# Reshaping a nanobody against a bacterial DUF503 domain-containing protein

The surface this nanobody covers on its target, a bacterial DUF503 domain-containing protein, is an exposed strand edge with a helix beside it. The strand offers backbone hydrogen bonds among glutamates and hydrophobic side chains, while the helix presents a cluster of acids.

Target sequence: MVVGVLKLRFRLFGVASLKEKRKVVKGIIGRIQTHFQAAAAETDLNDLHQSAEVGVTIVGNDARLINSRLDKIVDAVEAWGLAVITESEMEIIHL

Starting nanobody: QLQLVESGGGLVQAGGSMRLSCAASGTVFLSGRGWHRQAPGKQRELVAKIFRRRPDYDDSVKGRFTISRDNTKNTVYLQMNSLKVEDTAVYYCAAGRSKDGDFDYWGQGTQVTVSS

Here is the predicted structure of the unmutated complex.
Amino acid sequence: MVVGVLKLRFRLFGVASLKEKRKVVKGIIGRIQTHFQAAAAETDLNDLHQSAEVGVTIVGNDARLINSRLDKIVDAVEAWGLAVITESEMEIIHL
Amino acid sequence: QLQLVESGGGLVQAGGSMRLSCAASGTVFLSGRGWHRQAPGKQRELVAKIFRRRPDYDDSVKGRFTISRDNTKNTVYLQMNSLKVEDTAVYYCAAGRSKDGDFDYWGQGTQVTVSS
């Protein structure tokens, strides 16, 4: 069993409140879930209105395929332009 | 866990070319990768960095050096062309998660010597 983990951090420009931030972050998470059928959630920085951390996971049996899919998720998130990616980290875990 | 190992350094004549490699071993893939160099008696300086697919270069090497990555091998390269004596240094590869060049992991260094 192979698990892929992606951690993204964002800067949200022009966001004045936690309510506005949560709408943007929920939009990113929802698009990841819909387009890639991946698990996604806000995992840190919940109390900051101009920053967010989103975690993404996928499970499978092929590390190369999981790496490729997570890389495509990052490309899509960047292309949507809803927020600026400031940090990106991926881990592939064999269980 | 991440370990970085440089290779490809050595002696080259001025005007020559050399390619450095930085293999990462471990289960972690960081979007920020970079090359620094340190000449004797000088501070370590950034040469090139790449965040995902976006490279950035020090002005002293623009047009001569190219950073690239192969994510399938978790390896980063520095192609160095039109080498000059002032490029002589120990070259260190680095990795981090940030686009700003904050690196958490460093290789052991590889010597590059450019002779006239």
């Amino acid at each position: 069993m192979v698990v892929g983990v992606l951690k993204l951090r964002f800067r949200l420009f022009g966001v004045a409140s936690l309510k506005e931030k949560r709408k943007v972050v929920k939009g990113i998470i929802g698009r990841i879930q819909t387009h890639f059928q991946a698990a996604a959630a806000e995992t840190d920085l919940n109390d900051l209105h101009q920053s967010a951390e989103v975690g993404v996971t996928i499970v499978g049996n092929d590390a190369r395929l999981i790496n490729s899919r997570l890389d495509k998720i990052v490309d899509a998130v960047e292309a949507w332009g809803l927020a600026v990616i400031t940090e990106s980290e991926m881990e592939i875990i064999h269980l | 866990q991440l370990q970085l190992v440089e290779s490809g350094g050595g002696l080259v004549q001025a005007g020559g070319s050399m390619r450095l490699s930085c293999a990462a071993s471990g289960t972690v893939f960081l979007s920020g990768r970079g090359w620094h160099r340190q000449a004797p008696g000088k501070q370590r300086e950034l040469v090139a960095k790449i965040f995902r697919r976006r490279p950035d270069y020090d002005d002293s090497v623009k047009g001569r050096f190219t950073i690239s990555r192969d994510n399938t091998k978790n390896t980063v390269y520095l192609q160095m062309n039109s080498l000059k004596v002032e490029d002589t240094a120990v070259y260190y590869c680095a990795a981090g998660r940030s686009k700003d060049g904050d690196f958490d992991y460093w290789g052991q260094g590889t010597q590059v010597t450019v002779s006239s």

Numbering runs sequentially along each chain rather than by an antibody scheme. Initially, the binder's CDR1 and CDR3 loops pair with the target strand between Thr86 and Ile92, and CDR2 reaches the helix at Asp71, Asp75 and Glu78.

All structures and binding changes here are computed by a model, not measured. Each candidate makes replacements in the template, the best binder so far, and is compared with it.

## Phe29Tyr + Arg54His

As I read the prediction, Phe29Tyr + Arg54His is a gain for binding. In CDR1, Tyr29 keeps phenylalanine's backbone hydrogen bond to target Met90 and its packing against Ile92. In CDR2, His54 trades a salt bridge with target Glu78 for a hydrogen bond and packing. Neither replacement can be credited alone, and both enter the template.

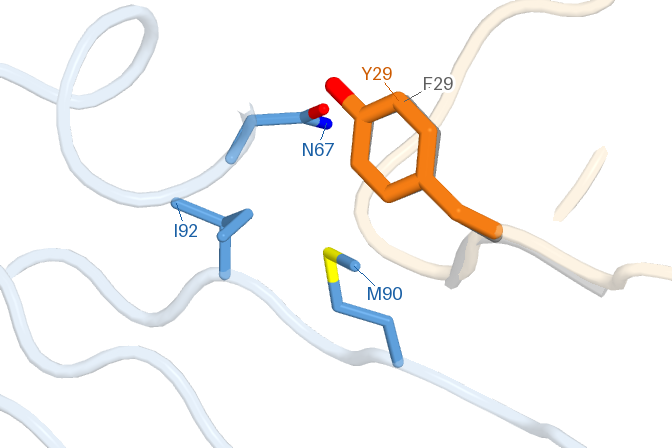
Phe29Tyr beside target Asn67, Met90 and Ile92, with the old side chain gray, the new one orange and target residues blue. These views use one predicted model apiece and draw its polar contacts as dashes; the text counts only contacts that most of the models share.

## Arg97Pro

With Arg97Pro, modelled binding rises. This CDR3 arginine forms a salt bridge with target Glu89 but also lies near the positive Lys7. Proline gives up both while still touching target Glu87 and pairing with the Ser88 backbone. Relief of repulsion or a stiffer loop may outweigh the lost bridge. Pro97 is carried forward.

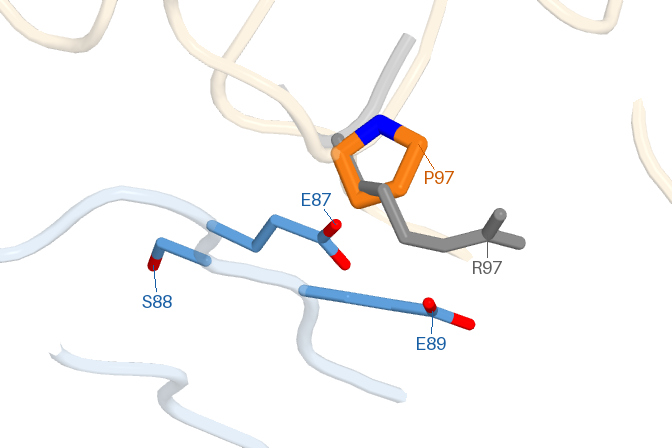
Arg97Pro with target Glu87, Ser88 and Glu89.

## Phe51Gly + Arg52Gln

The predicted interface for Phe51Gly + Arg52Gln is far worse than the template's. In the template, Phe51 rests on target Ile85 and Glu87, while Arg52 touches Val74 and bridges to the helix acids. The candidate cannot be placed reliably, so the loss of ring packing or charge is only a plausible cause.

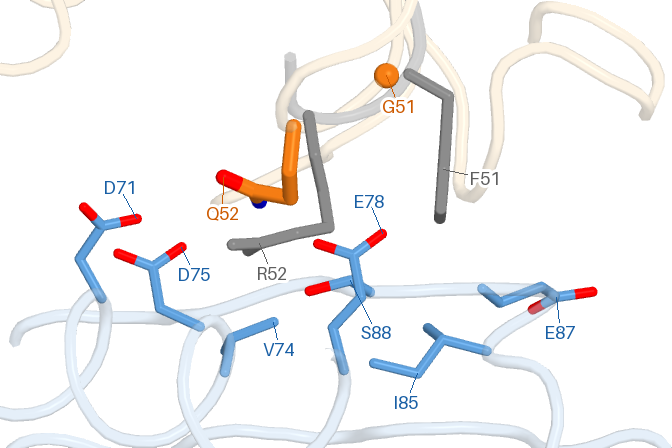
Phe51Gly + Arg52Gln laid onto the template's pose, near target Asp71, Val74, Asp75, Glu78, Ile85 and Glu87.

## Tyr29Glu

I read Tyr29Glu as a large predicted loss. The binder's tyrosine lies against target Met90 and Ile92, whereas the glutamate version has no dependable docked position. A carboxylate is probably a poor substitute for a ring on this hydrophobic patch, and Tyr29 stays.

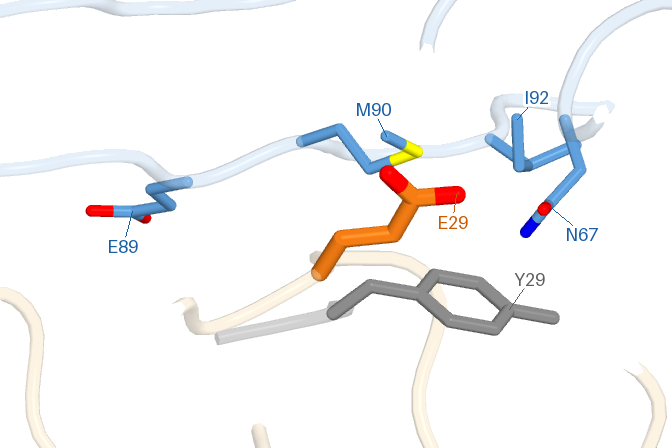
Tyr29Glu laid onto the template's pose, with target Asn67, Glu89, Met90 and Ile92.

## Val28Phe + Ser31Glu

With Val28Phe + Ser31Glu, computed binding drops sharply. Val28 touches target Glu89 and Glu91, but Phe28 reaches only Glu91. Glu31 keeps the backbone pairing with target Ser88, yet loses serine's additional hydrogen bonds there and brings negative charge near Asp71. Either replacement could contribute, and neither is kept.

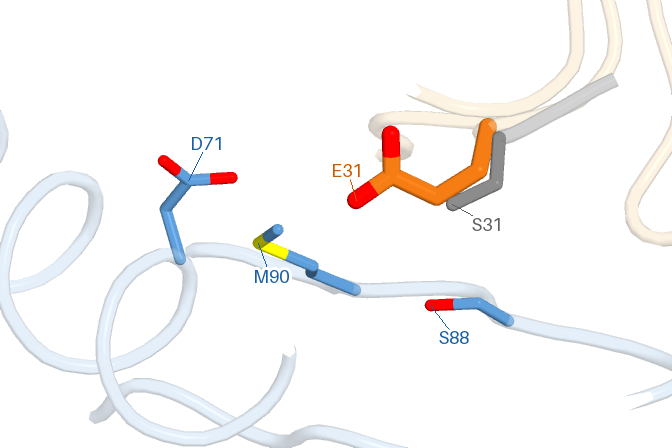
Ser31Glu with target Asp71, Ser88 and Met90.

## Arg52Asp

The interface for Arg52Asp is expected to be far worse than the template's. Salt bridges to target Asp71, Asp75 and Glu78 give way to an acid facing those same acids, which suggests repulsion. A new hydrogen bond from binder Asn71 to target Asp71 does not rescue the candidate.

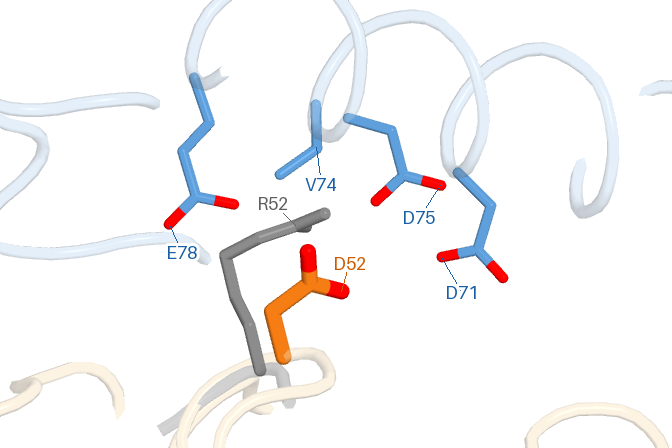
Arg52Asp with target Asp71, Val74, Asp75 and Glu78.

## Ser31Asn + Phe51Leu + Ser98Arg

To my eye, Ser31Asn + Phe51Leu + Ser98Arg is a large loss for predicted binding. It alters Ser31, which hydrogen-bonds to target Ser88; Phe51, which covers Ile85 and Glu87; and Ser98, which only grazes Thr86 and Glu87. No trustworthy arrangement emerges, so the contacts cannot assign blame. The template stands.

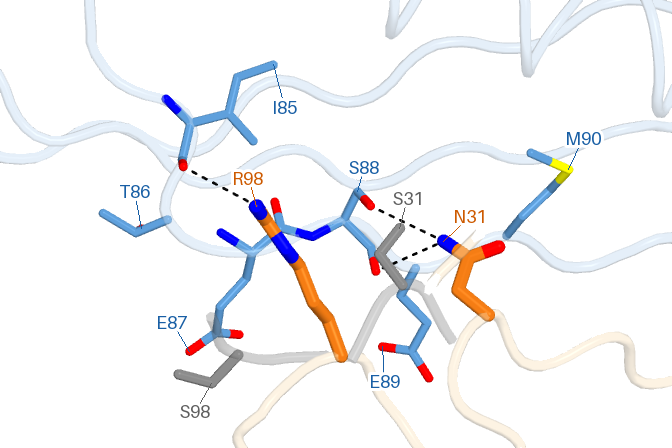
Ser31Asn and Ser98Arg along target Ile85 through Met90.

## Thr27His + Phe51Leu

Modelled binding falls steeply with Thr27His + Phe51Leu. The template's Thr27 hydrogen-bonds to target Glu91 and pairs with the Ile92 backbone, but the candidate's placement is too uncertain to describe. Each candidate lacking Phe51 fares badly, hinting that its ring matters, although none changes it alone. Both replacements are dropped.

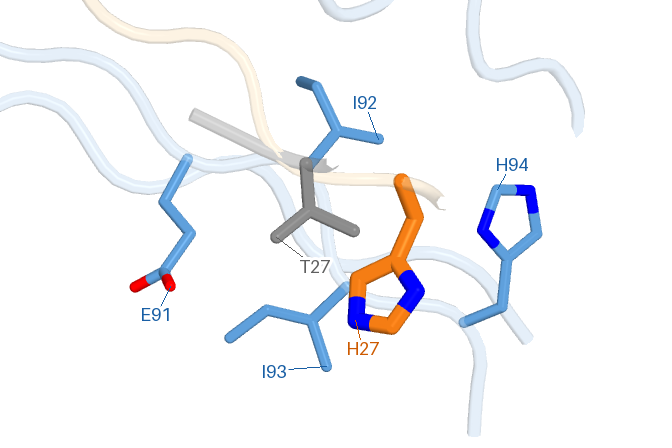
Thr27His with target Glu91, Ile92, Ile93 and His94.

## Tyr29Trp

The predicted interface for Tyr29Trp is about equal to the template's. Tryptophan retains the backbone bond to target Met90 and contact with Ile92, though it no longer packs against Met90. The site seems to tolerate a larger ring without rewarding it, so the template keeps tyrosine.

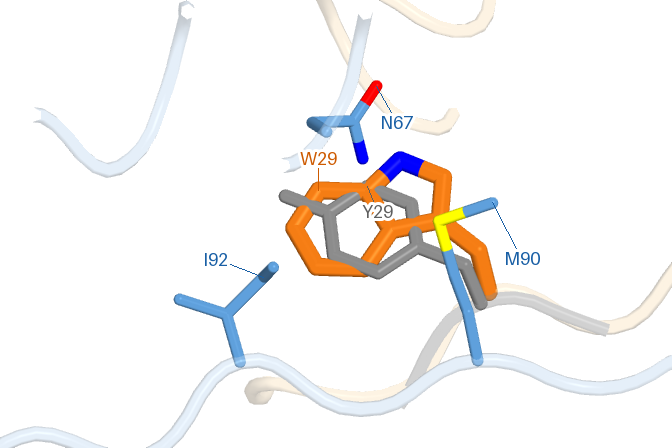
Tyr29Trp with target Asn67, Met90 and Ile92.

## Leu30Tyr + Arg53Lys + Lys99Arg

I take Leu30Tyr + Arg53Lys + Lys99Arg as a predicted gain. Tyr30 leans on target Glu89 as leucine does, and Lys53 preserves the bridges to Asp71 and Asp75. In CDR3, Arg99 keeps lysine's backbone pairing and packing with target Thr86, and adds a salt bridge to Glu78 and a hydrogen bond to the Ile85 backbone.

Arginine's broad guanidinium group can engage helix and strand together, an attractive explanation that this candidate does not isolate. All three replacements join the template.

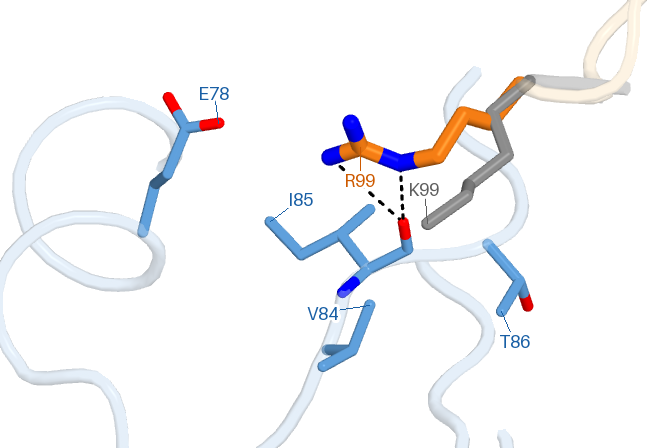
Lys99Arg with target Glu78, Val84, Ile85 and Thr86.

## Thr27Val + Arg99Lys

With Thr27Val + Arg99Lys, computed binding drops. Valine preserves threonine's packing and backbone pairing but has no hydroxyl to bond with target Glu91. Lys99 forfeits the links to target Glu78 and Ile85. Both polar losses may matter, and the template is unchanged.

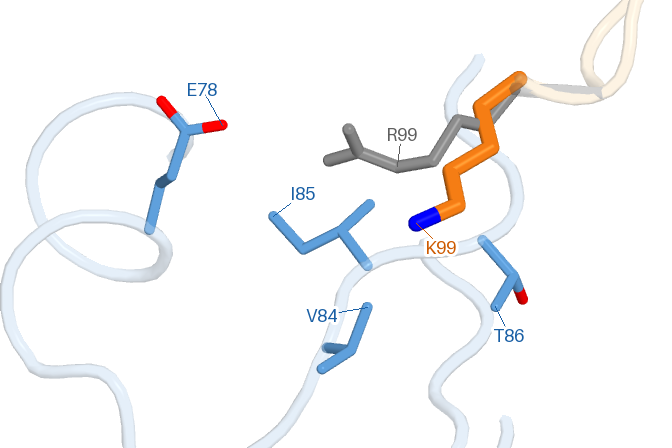
Arg99Lys with target Glu78, Val84, Ile85 and Thr86.

## Tyr29Phe + Ser98Thr

The interface for Tyr29Phe + Ser98Thr is predicted to be worse than the template's. Phe29 keeps tyrosine's contacts with target Met90 and Ile92, Thr98 settles against Glu87 where serine only brushes it, and binder Arg52 regains a bridge to target Glu78. These contacts do not explain the decline. The pair is set aside.

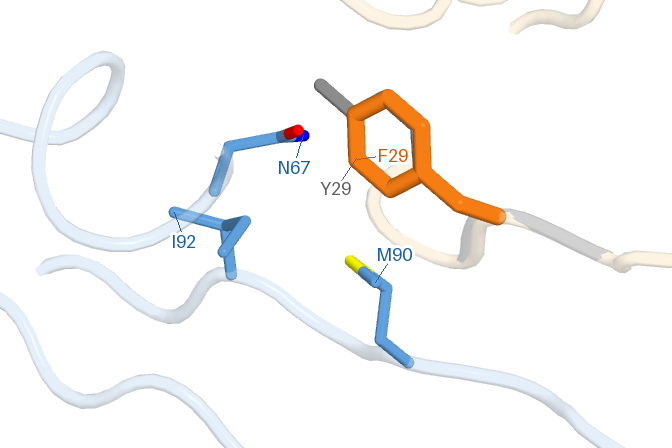
Tyr29Phe with target Asn67, Met90 and Ile92.

## Pro97Leu

As I see it, Pro97Leu is a large loss for modelled binding. Proline sits against target Glu87 and pairs with Ser88, while leucine leaves the complex without a reliable geometry. Since arginine also makes that pairing, proline is not essential to it; leucine's branched bulk may simply fit poorly. Pro97 remains.

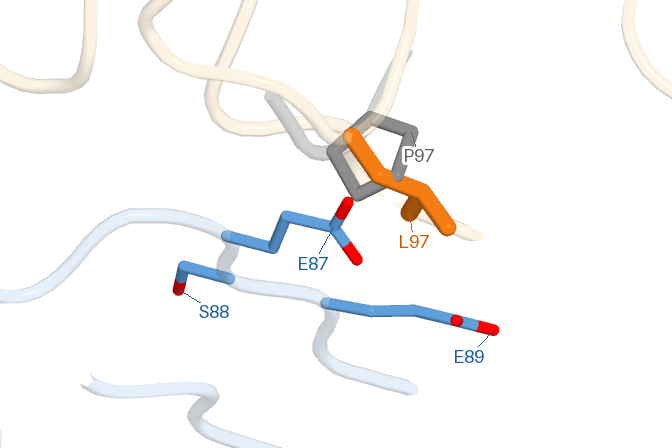
Pro97Leu with target Glu87, Ser88 and Glu89.

## Ser31Asp

Predicted binding declines with Ser31Asp. Aspartate still pairs with and hydrogen-bonds to target Ser88, but lacks serine's extra bond to that residue's backbone. Elsewhere, binder Lys53 loses its bridge to target Asp71 and His54 its packing on Glu78, while Pro97 gains contact with Glu89. The acid appears to unsettle neighboring loops and is not kept.

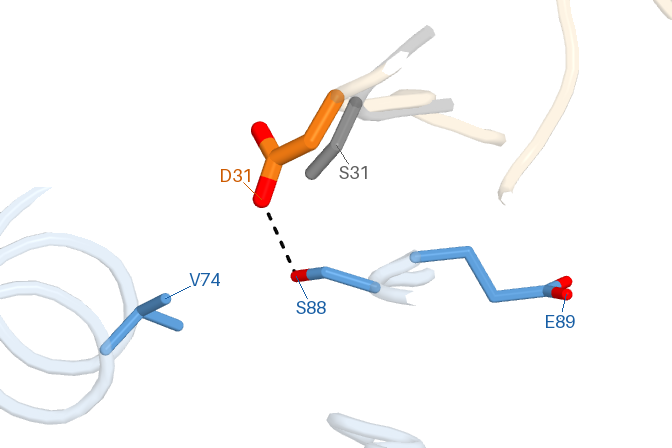
Ser31Asp with target Val74, Ser88 and Glu89.

## Arg52His

The computed interface for Arg52His is better than the template's. Histidine stays against target Val74 and exchanges salt bridges with Asp71 and Asp75 for a hydrogen bond to Asp75. Binder His54 also stops packing against target Glu78.

The contacts alone do not account for the gain. With Lys53 and Arg99 already meeting the helix acids, a compact polar ring may suffice here. His52 enters the template.

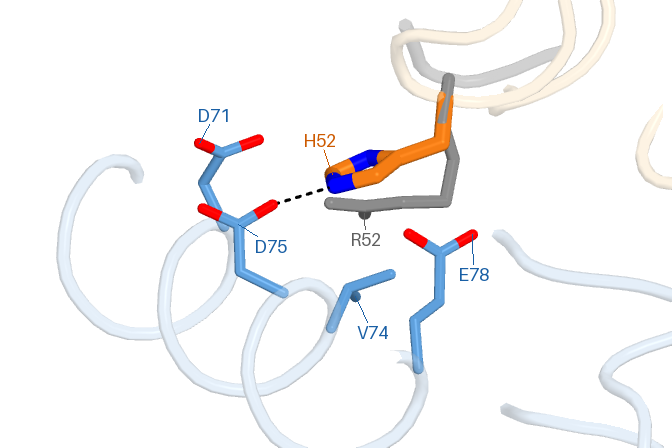
Arg52His with target Asp71, Val74, Asp75 and Glu78.

## Tyr30Phe + Lys53Gly

I count Tyr30Phe + Lys53Gly as a predicted loss. Phe30 maintains the packing on target Glu89, but Gly53 makes no lasting contact where lysine bridges to Asp71 and Asp75. The missing charge is a plausible cause, though it is not tested separately. Neither replacement is adopted.

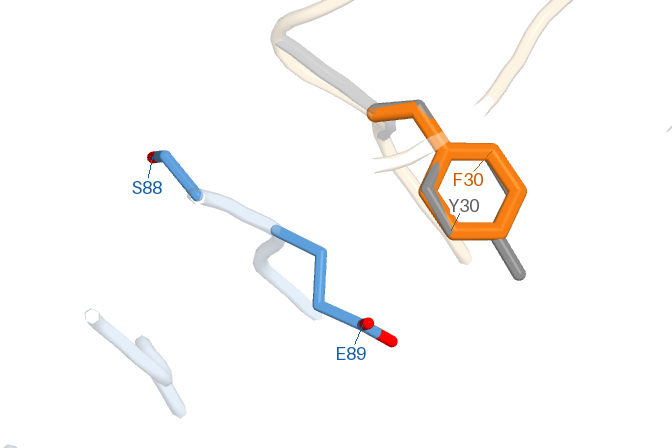
Tyr30Phe with target Ser88 and Glu89.

## Ser31Gln

With Ser31Gln, modelled binding weakens. Glutamine retains backbone pairing and packing with target Ser88 but loses serine's side-chain hydrogen bonds. Because glutamine is neutral, charge alone probably cannot explain this position's preference; a short hydroxyl seems to fit best. Ser31 stays.

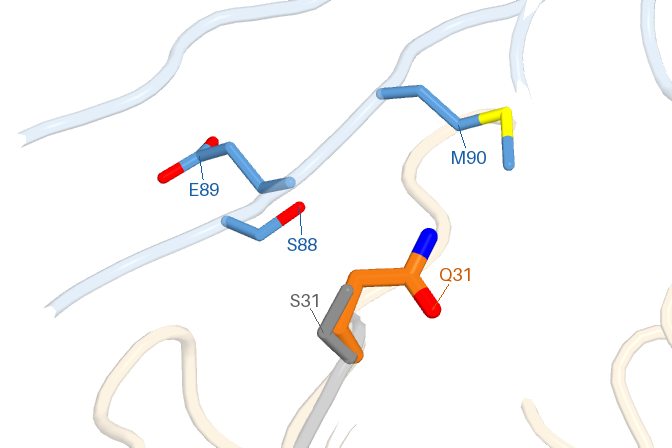
Ser31Gln with target Ser88, Glu89 and Met90.

## The resulting nanobody

The best design overall carries Phe29Tyr + Leu30Tyr + Arg52His + Arg53Lys + Arg54His + Arg97Pro + Lys99Arg. Its predicted binding is far better than the starting nanobody's, and its interface is modelled with confidence.

Final sequence: QLQLVESGGGLVQAGGSMRLSCAASGTVYYSGRGWHRQAPGKQRELVAKIFHKHPDYDDSVKGRFTISRDNTKNTVYLQMNSLKVEDTAVYYCAAGPSRDGDFDYWGQGTQVTVSS

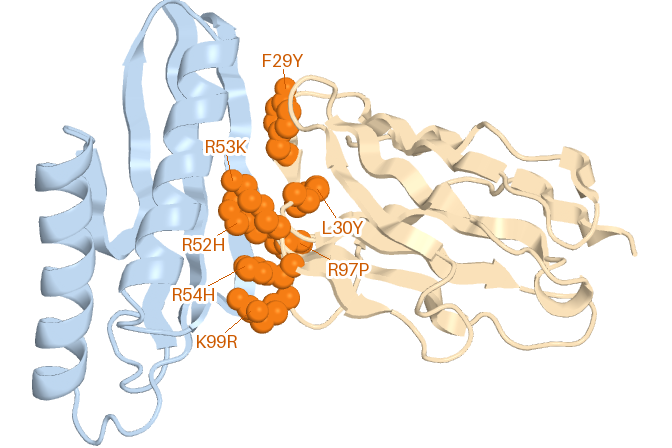
The whole final complex, with the target pale blue, the binder pale orange and side chains that differ from the start as orange spheres.

## What this target wants from a binder

The predictions favor backbone pairing along the target strand, with binder positions 27, 29, 31, 97 and 99 meeting target Ile92, Met90, Ser88 and Thr86. On that scaffold they prefer a small serine at 31, proline at 97 and an aromatic ring such as tyrosine at 29. Threonine at 27 and phenylalanine at 51 also look worth keeping, though that evidence comes from combined replacements.

Toward the acidic helix, the favored designs put lysine at 53 against target Asp71 and Asp75, and arginine at 99 against Glu78. Not every position needs a salt bridge, as hydrogen-bonding histidines serve at 52 and 54.

The predictions argue against acids at binder positions 29, 31 and 52, longer side chains at 31 and leucine at 97, and more tentatively against stripping 51 or 53 down to glycine.